Biochemist: An arginine stands out in one loop of this target, a DUF433 domain-containing protein from Solibacteraceae, and our binder is a nanobody modelled against it.

Target sequence: MSAEKRARLNEIVSADPQLMHGTPCFRGTRVPVHLLLDDLKSGATINEFLAGCPSVPRSFVEAYLELAQDLVAECVVS

Starting binder: QVQLQESGGGLVQTGGSLRLSCKASGRTSTIDTVAWSRQAPGKQREFVASIIISDGTTYYSGSVKGRFTVSRDNAKETVYLQMNDLKPEDSAVYYCAADLSPLYTDEIIGWVYWGRGTQVTVSS

In silico complex, binder last:
């Protein structure tokens, strides 16, 4: 993973051993990032996720999804 | 997925009582702490009371201690806030919040799930 993509990830996600046992959370919150994906997989919209988890800025959700796309593309393009 | 819904707010006179409810739905077995917070116009949201679902331990802010009681009904997946001896400064939108860990603290910033709030207005 490039240093640029790692820096982008660190702006929106934290993994602190003292917070939720090191579970990756949206930065500044106790909301695990996997809850977004769990919601989406069950058919919830981003708006519904944000309504239930308002500690998370919409921009962080959008950045997380864009970064995930970029990282997948990086891995499959050699 | 968890949704929280508050109810029971309304208009009440000074010295009166209200009971708020926070109903949780969805994957509620993942919730371990529920808290009440409140926000008056122009003020920051503040902690009111919390309860640890697994053991019933409660915490209260100094401003409500002795007047408010938080309790749970796990069978109904509901947490209550009984508010007695209400004062005009208790007027606010009351929110319930939930976290996935047992939190032995009055810090609520960044908690996982939040309700939409219920208005409490205490008239003189």

Numbering runs sequentially along each chain, without an antibody scheme. How do the two meet?

Structural biologist: All structures and binding outcomes here are computed, not measured. The arginine is the target's R30, which touches D99, S101, L103, G110 and V112 in the binder's CDR3 loop. Other CDR3 residues reach the target's M20, P32, C53 and S55, while framework residues Q1 and W114 meet its D39, G52 and P54. Each candidate is compared with the template, the best design so far.

Biochemist: Take D to S at position 99 with Y to K at position 113, both in CDR3. D99 forms a salt bridge with the target's R30, and Y113 rests against its C53. What is the verdict?

Structural biologist: Unfavourable; predicted binding goes down, and no reliable pose emerges. Serine gives up the charge pairing and lysine the aromatic surface, so either could be responsible.

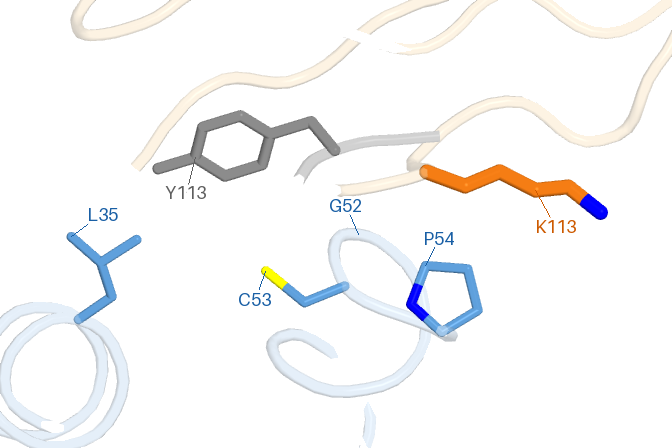
Y to K at position 113, overlaid on the template's pose near target L35, G52, C53 and P54, with the old side chain gray, the new one orange and target residues blue. Only one of the repeated predictions is pictured each time, with dashes for its possible hydrogen bonds; only those that persist from model to model count as bonds in the text.

Biochemist: What happens with G to A at position 110 and Y to F at position 113? G110 hydrogen-bonds backbone to backbone with the target's R30, and Y113 touches its C53.

Structural biologist: Predicted binding deteriorates, and the placement becomes uncertain. Both substitutions are small, but an added methyl might crowd the backbone pairing, or the tyrosine hydroxyl might matter.

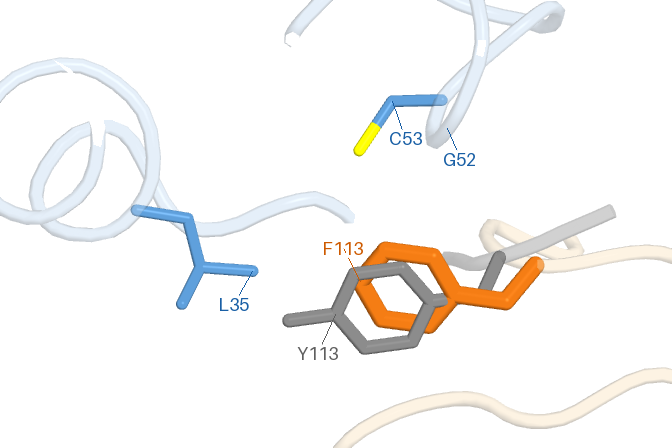
Y to F at position 113, with target L35, G52 and C53.

Biochemist: Would D to Y at position 99 with G to Q at position 110 be expected to bind any differently? The old residues hold the target's R30 by salt bridge and backbone hydrogen bond, respectively.

Structural biologist: Yes, more weakly in the prediction, with no dependable pose. Losing the acid while adding bulk at both positions plausibly disrupts the fit around that arginine.

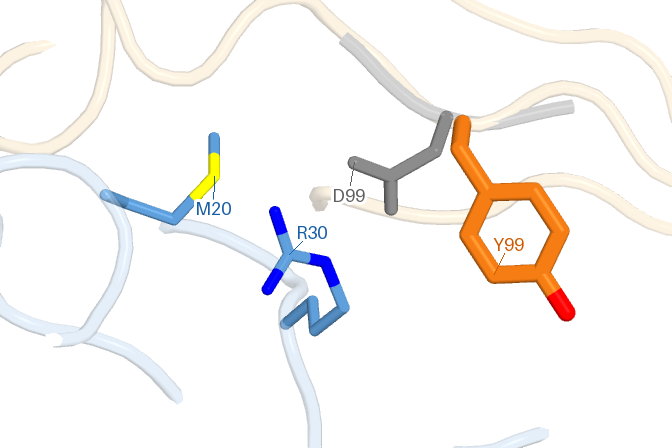
D to Y at position 99, overlaid on the template's pose near target M20 and R30.

Biochemist: L100, also in CDR3, lies against the target's M20 and P32, and Y113 against its C53. Does L to R at position 100 with Y to S at position 113 weaken or strengthen the modelled grip?

Structural biologist: It is predicted to weaken it, leaving the pose unresolved. Both substitutions put polar groups where nonpolar surfaces met, and I cannot separate their effects.

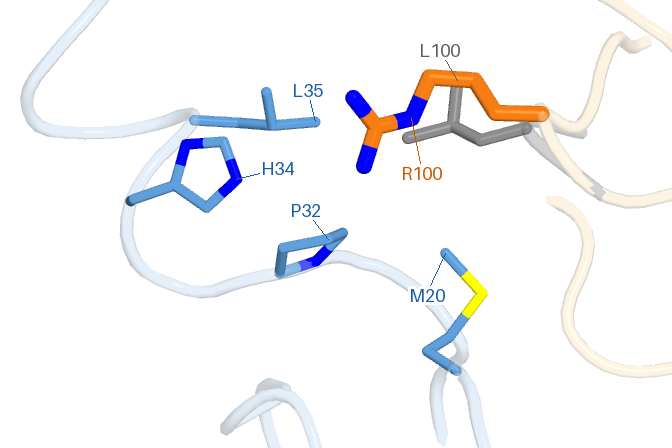
L to R at position 100, overlaid on the template's pose near target M20, P32, H34 and L35.

Biochemist: I109 sits in CDR3 without a consistent target contact. Is the candidate with I to D at position 109 predicted to bind more tightly than the template?

Structural biologist: Yes, it is predicted to bind more tightly, and this candidate becomes the template. D109 has no lasting contact either, so the contacts don't explain the gain.

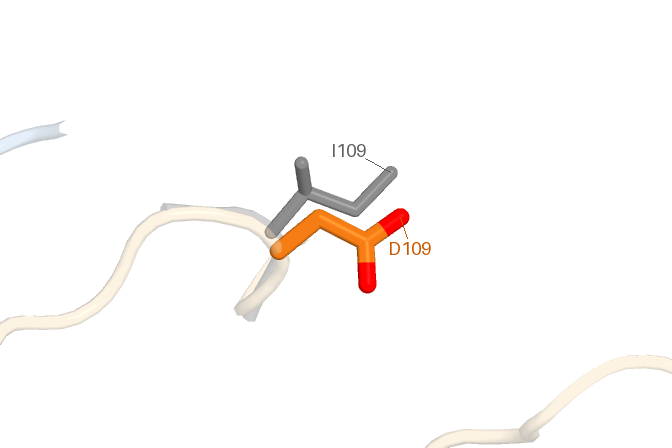
I to D at position 109, with no target residue near enough to draw.

Biochemist: Is predicted binding lower or higher after L to F at position 100, where leucine meets the target's M20 and P32?

Structural biologist: Much lower, by prediction, and the binder finds no convincing pose. Phenylalanine is still hydrophobic, so I infer that this spot needs leucine's size and shape as well as its nonpolar character.

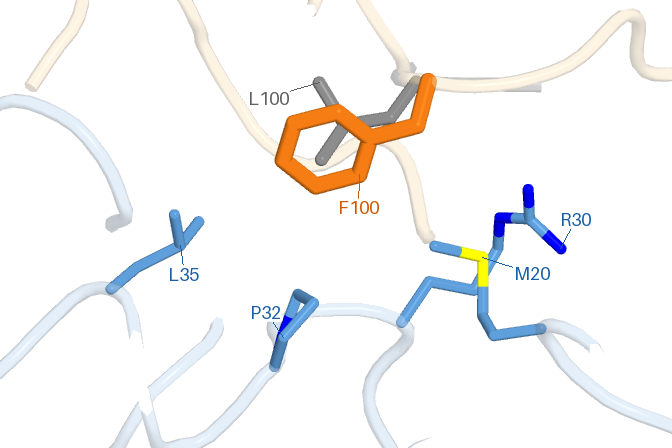
L to F at position 100, with target M20, R30, P32 and L35.

Biochemist: What about S to T at position 101 with Y to E at position 113? S101 hydrogen-bonds to the target's R30, and Y113 covers its C53.

Structural biologist: Very unfavourable; computed binding falls sharply, with no trustworthy pose. Threonine keeps a hydroxyl but adds a branch, while glutamate replaces a ring with a charge. Either might spoil the fit.

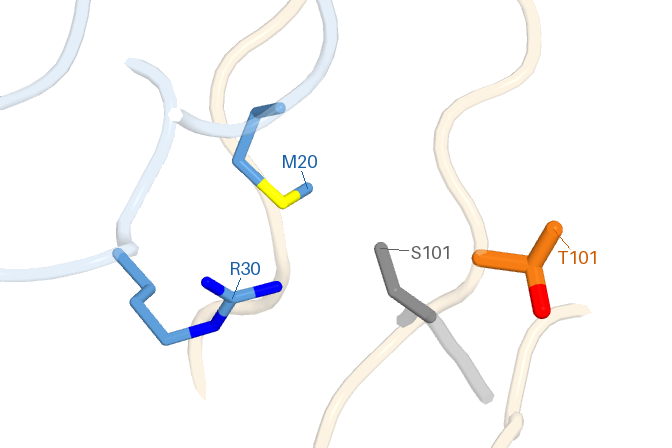
S to T at position 101, overlaid on the template's pose near target M20 and R30.

Biochemist: L103 in CDR3 leans on the target's R30. What happens with L to D at position 103?

Structural biologist: Binding is expected to deteriorate, and the pose is uncertain. An acid near arginine sounds attractive, but arginine also offers a hydrocarbon stem and a flat face, which leucine probably covers better than a short carboxylate can.

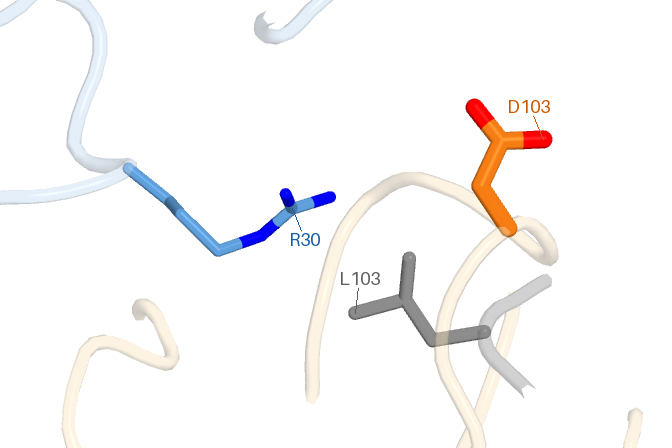
L to D at position 103, with target R30.

Biochemist: Would V to A at position 112 change computed binding? The valine nestles against the target's R30 and V31.

Structural biologist: Yes, predicted binding is far weaker, without a settled pose. Alanine lacks valine's branching methyl groups, so it probably leaves a gap against that target loop.

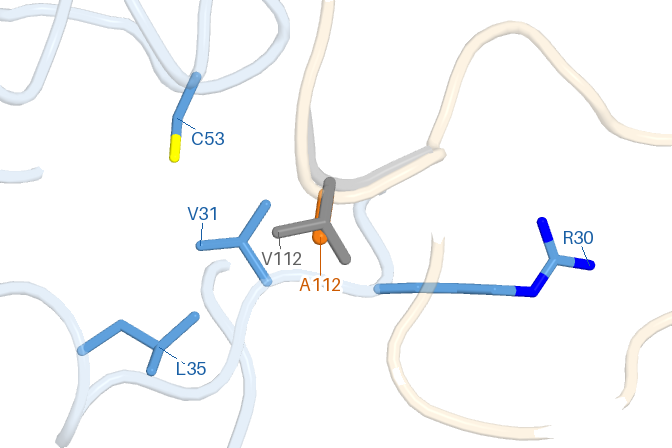
V to A at position 112, with target R30, V31, L35 and C53.

Biochemist: Does L to R at position 100, on its own, weaken or strengthen the predicted grip? Again, the leucine touches the target's M20 and P32.

Structural biologist: It weakens the modelled grip greatly, and no clear pose remains. A long, charged side chain seems ill suited to methionine and proline. With the phenylalanine result, this suggests a snug nonpolar site.

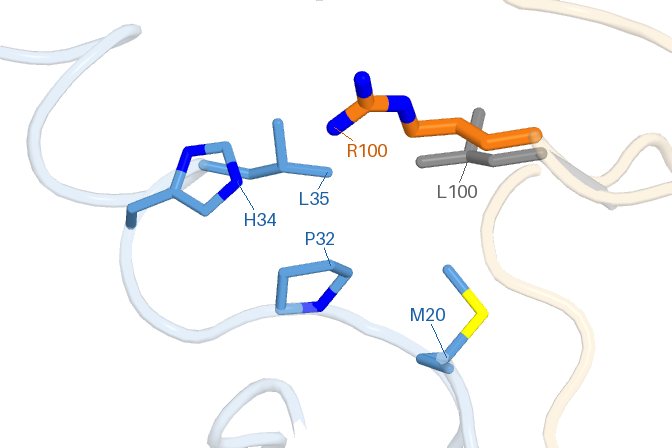
L to R alone at position 100, overlaid on the template's pose near target M20, P32, H34 and L35.

Biochemist: Is the candidate with G to Q at position 110 and Y to T at position 113 expected to bind more tightly? G110 pairs with the backbone of the target's R30, and Y113 contacts its C53.

Structural biologist: No; predicted binding is much weaker, and the placement is unreliable. Glycine may let the backbones approach closely, but each candidate replacing it carries another substitution, so that remains an inference.

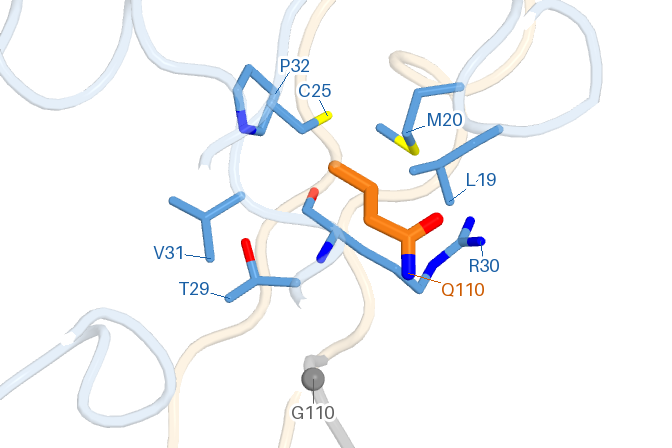
G to Q at position 110, overlaid on the template's pose near target M20, T29, R30, V31 and P32.

Biochemist: Consider T to S at position 30 with S to E at position 101. The binder's T30, in CDR1, has no regular target contact, while S101 hydrogen-bonds to the target's R30. Is computed binding lower or higher?

Structural biologist: Much higher in the prediction, and both substitutions enter the template. The binder's S30 still makes no regular contact. E101 forms a salt bridge with the target's R30, hydrogen-bonds to its H21 and the backbone of M20, and lies against M20. Glutamate's reach and charge plausibly explain the gain, though no candidate isolates it.

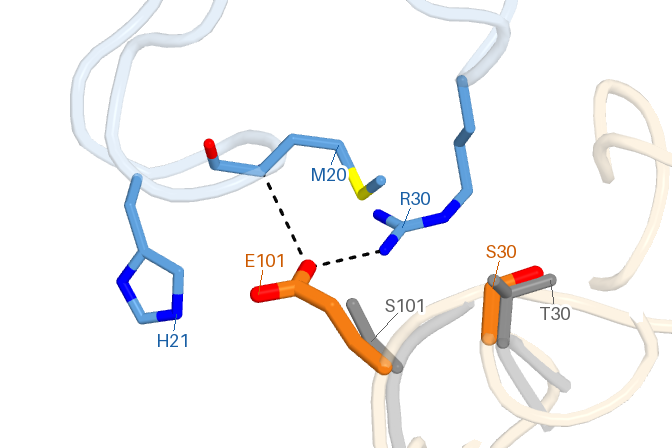
S to E at position 101 and T to S at position 30, with target M20, H21 and R30.

Biochemist: What is your verdict on R to G at position 27 with Y to L at position 113? R27, in CDR1, has no persistent target contact; Y113 sits on the target's C53.

Structural biologist: Unfavourable; predicted binding drops. G27 gains no contact, and L113 only grazes the target's G52 and C53. Hydrogen bonds also disappear from the binder's E101, G110 and W111 to the target's H21, R30 and S55, respectively. The tyrosine may brace CDR3, although a more flexible CDR1 could contribute.

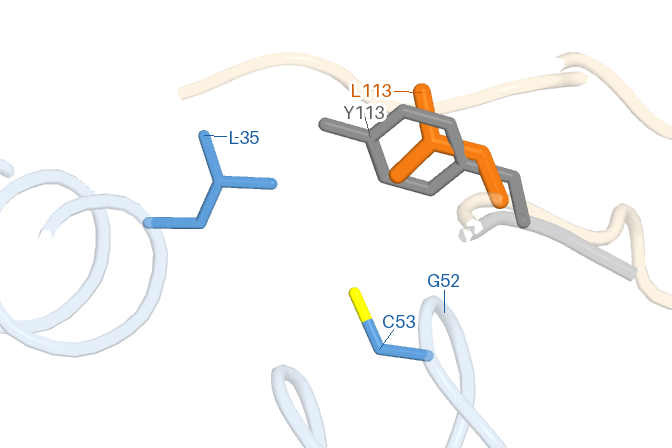
Y to L at position 113, with target L35, G52 and C53.

Biochemist: What happens with L to I at position 103 and V to M at position 112? Both old residues touch the target's R30, and V112 also meets its V31.

Structural biologist: Computed binding deteriorates severely, with no credible pose. Both replacements stay hydrophobic, so shape is the likely problem: isoleucine branches earlier than leucine, and methionine is longer than valine.

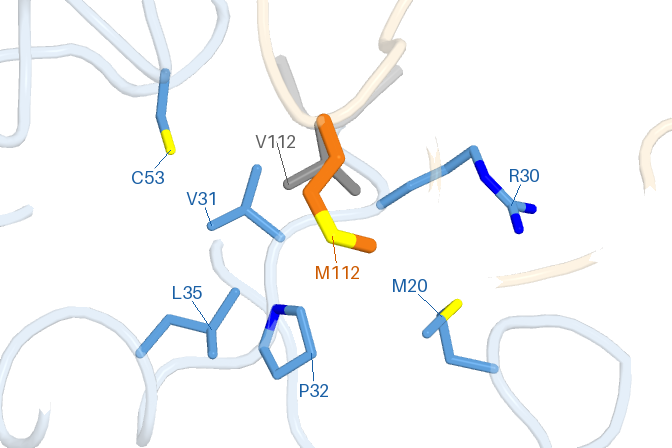
V to M at position 112, with target R30, V31, P32, L35 and C53.

Biochemist: Would D to E at position 99 with Y to L at position 113 be predicted to bind differently? D99 pairs its charge with the target's R30, and Y113 adjoins its C53.

Structural biologist: Yes, far more weakly as modelled, and the pose is unresolved. Keeping the negative charge is not enough in this pair. The longer acid may misalign the salt bridge, but the missing ring could also account for the loss.

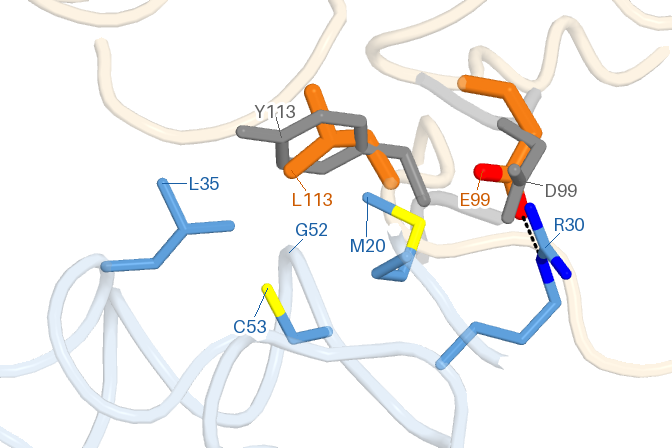
D to E at position 99 and Y to L at position 113, with target M20, R30, L35, G52 and C53.

Biochemist: T57, in CDR2, makes no sustained target contact. Does T to S at position 57 weaken or strengthen the modelled grip?

Structural biologist: Neither; the predicted grip is essentially unchanged, and the template keeps threonine. S57 also stays clear of the target, so the lost methyl probably matters little.

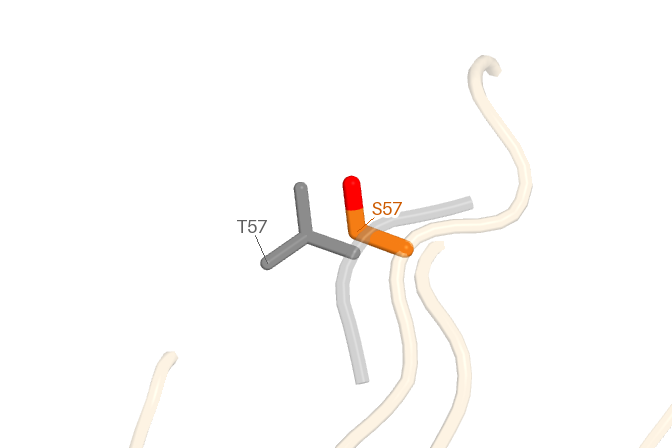
T to S at position 57, with no target residue near enough to draw.

Biochemist: Is the candidate with W to D at position 111 and V to M at position 112 predicted to bind more tightly? W111, in CDR3, hydrogen-bonds through its backbone to the target's S55, and V112 fits against its R30 and V31.

Structural biologist: No; binding is predicted to be much weaker, with no stable placement. Aspartate could in principle keep a backbone bond, but the tryptophan ring may support the loop, or methionine may overfill valine's space.

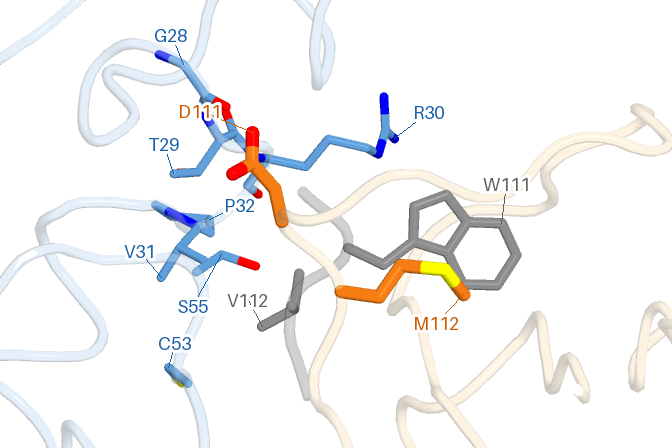
W to D at position 111 and V to M at position 112, overlaid on the template's pose near target R30, V31, C53 and S55.

Biochemist: Is expected binding lower or higher after D to T at position 99 with L to A at position 100? The old residues supply a salt bridge to the target's R30 and the contact with its M20 and P32, respectively.

Structural biologist: Far lower, according to the model, and no pose is dependable. Removing the charge and shrinking the neighbouring nonpolar side chain probably loosens this stretch of CDR3, though their shares are unknown.

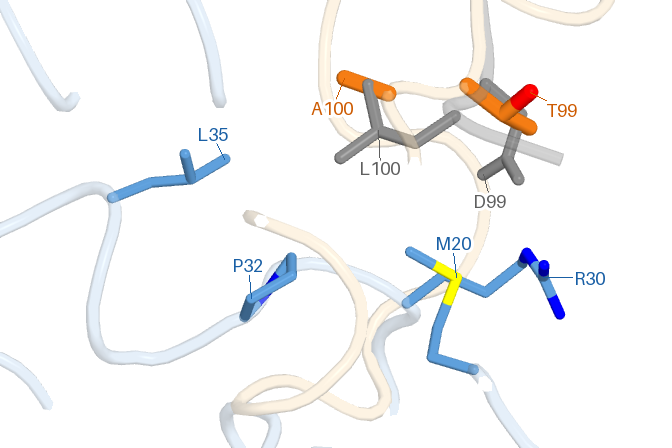
D to T at position 99 and L to A at position 100, overlaid on the template's pose near target M20, R30, P32 and L35.

Biochemist: And the verdict on D to K at position 32 with D to E at position 106? The binder's D32, in CDR1, and D106, in CDR3, both lack consistent target contacts.

Structural biologist: Favourable; predicted binding goes up, and the template takes both. Neither K32 nor E106 gains a lasting contact, so the contacts leave this unexplained, and neither can be credited alone.

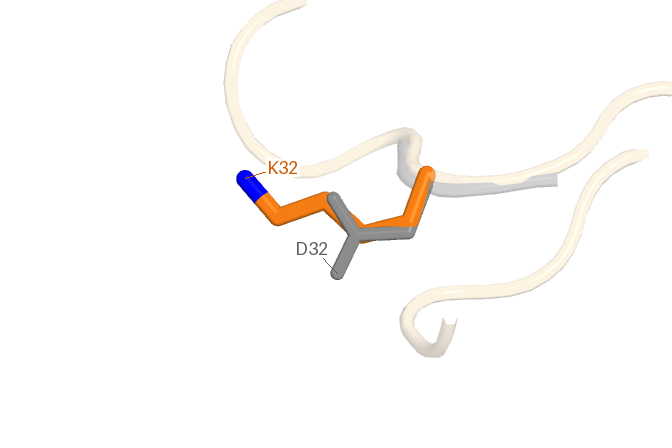
D to K at position 32, with no target residue near enough to draw.

Biochemist: Which design is best overall?

Structural biologist: That last candidate, carrying S30, K32, E101, E106 and D109. It is predicted to bind far better than the starting binder, with a confidently modelled interface.

Final binder: QVQLQESGGGLVQTGGSLRLSCKASGRTSSIKTVAWSRQAPGKQREFVASIIISDGTTYYSGSVKGRFTVSRDNAKETVYLQMNDLKPEDSAVYYCAADLEPLYTEEIDGWVYWGRGTQVTVSS

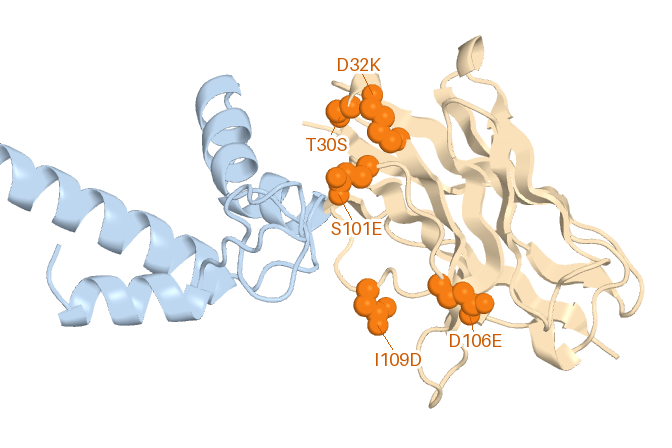
The whole final complex, with the target pale blue, the binder pale orange and side chains that differ from the start as orange spheres.

Biochemist: So what does this target want from a binder?

Structural biologist: The predictions favour surrounding the target's R30 with complementary chemistry: aspartate at binder position 99 and glutamate at 101 for salt bridges, leucine at 103 and valine at 112 for nonpolar packing, and glycine at 110 for backbone pairing. That glutamate also reaches the target's M20 and H21, while leucine at 100 suits its M20 and P32. Further along, the favoured design keeps W111, Y113 and W114 against the target's stretch from G52 to S55, and Q1 against its D39. Outside the direct contacts, aspartate at binder position 109 is also favoured.

The clearest things to avoid are a large ring or positive charge at 100, a short acid at 103 and a smaller side chain at 112. Every candidate replacing D99, G110, W111 or Y113 also loses predicted binding, but always alongside another substitution, so the case for keeping each is less direct.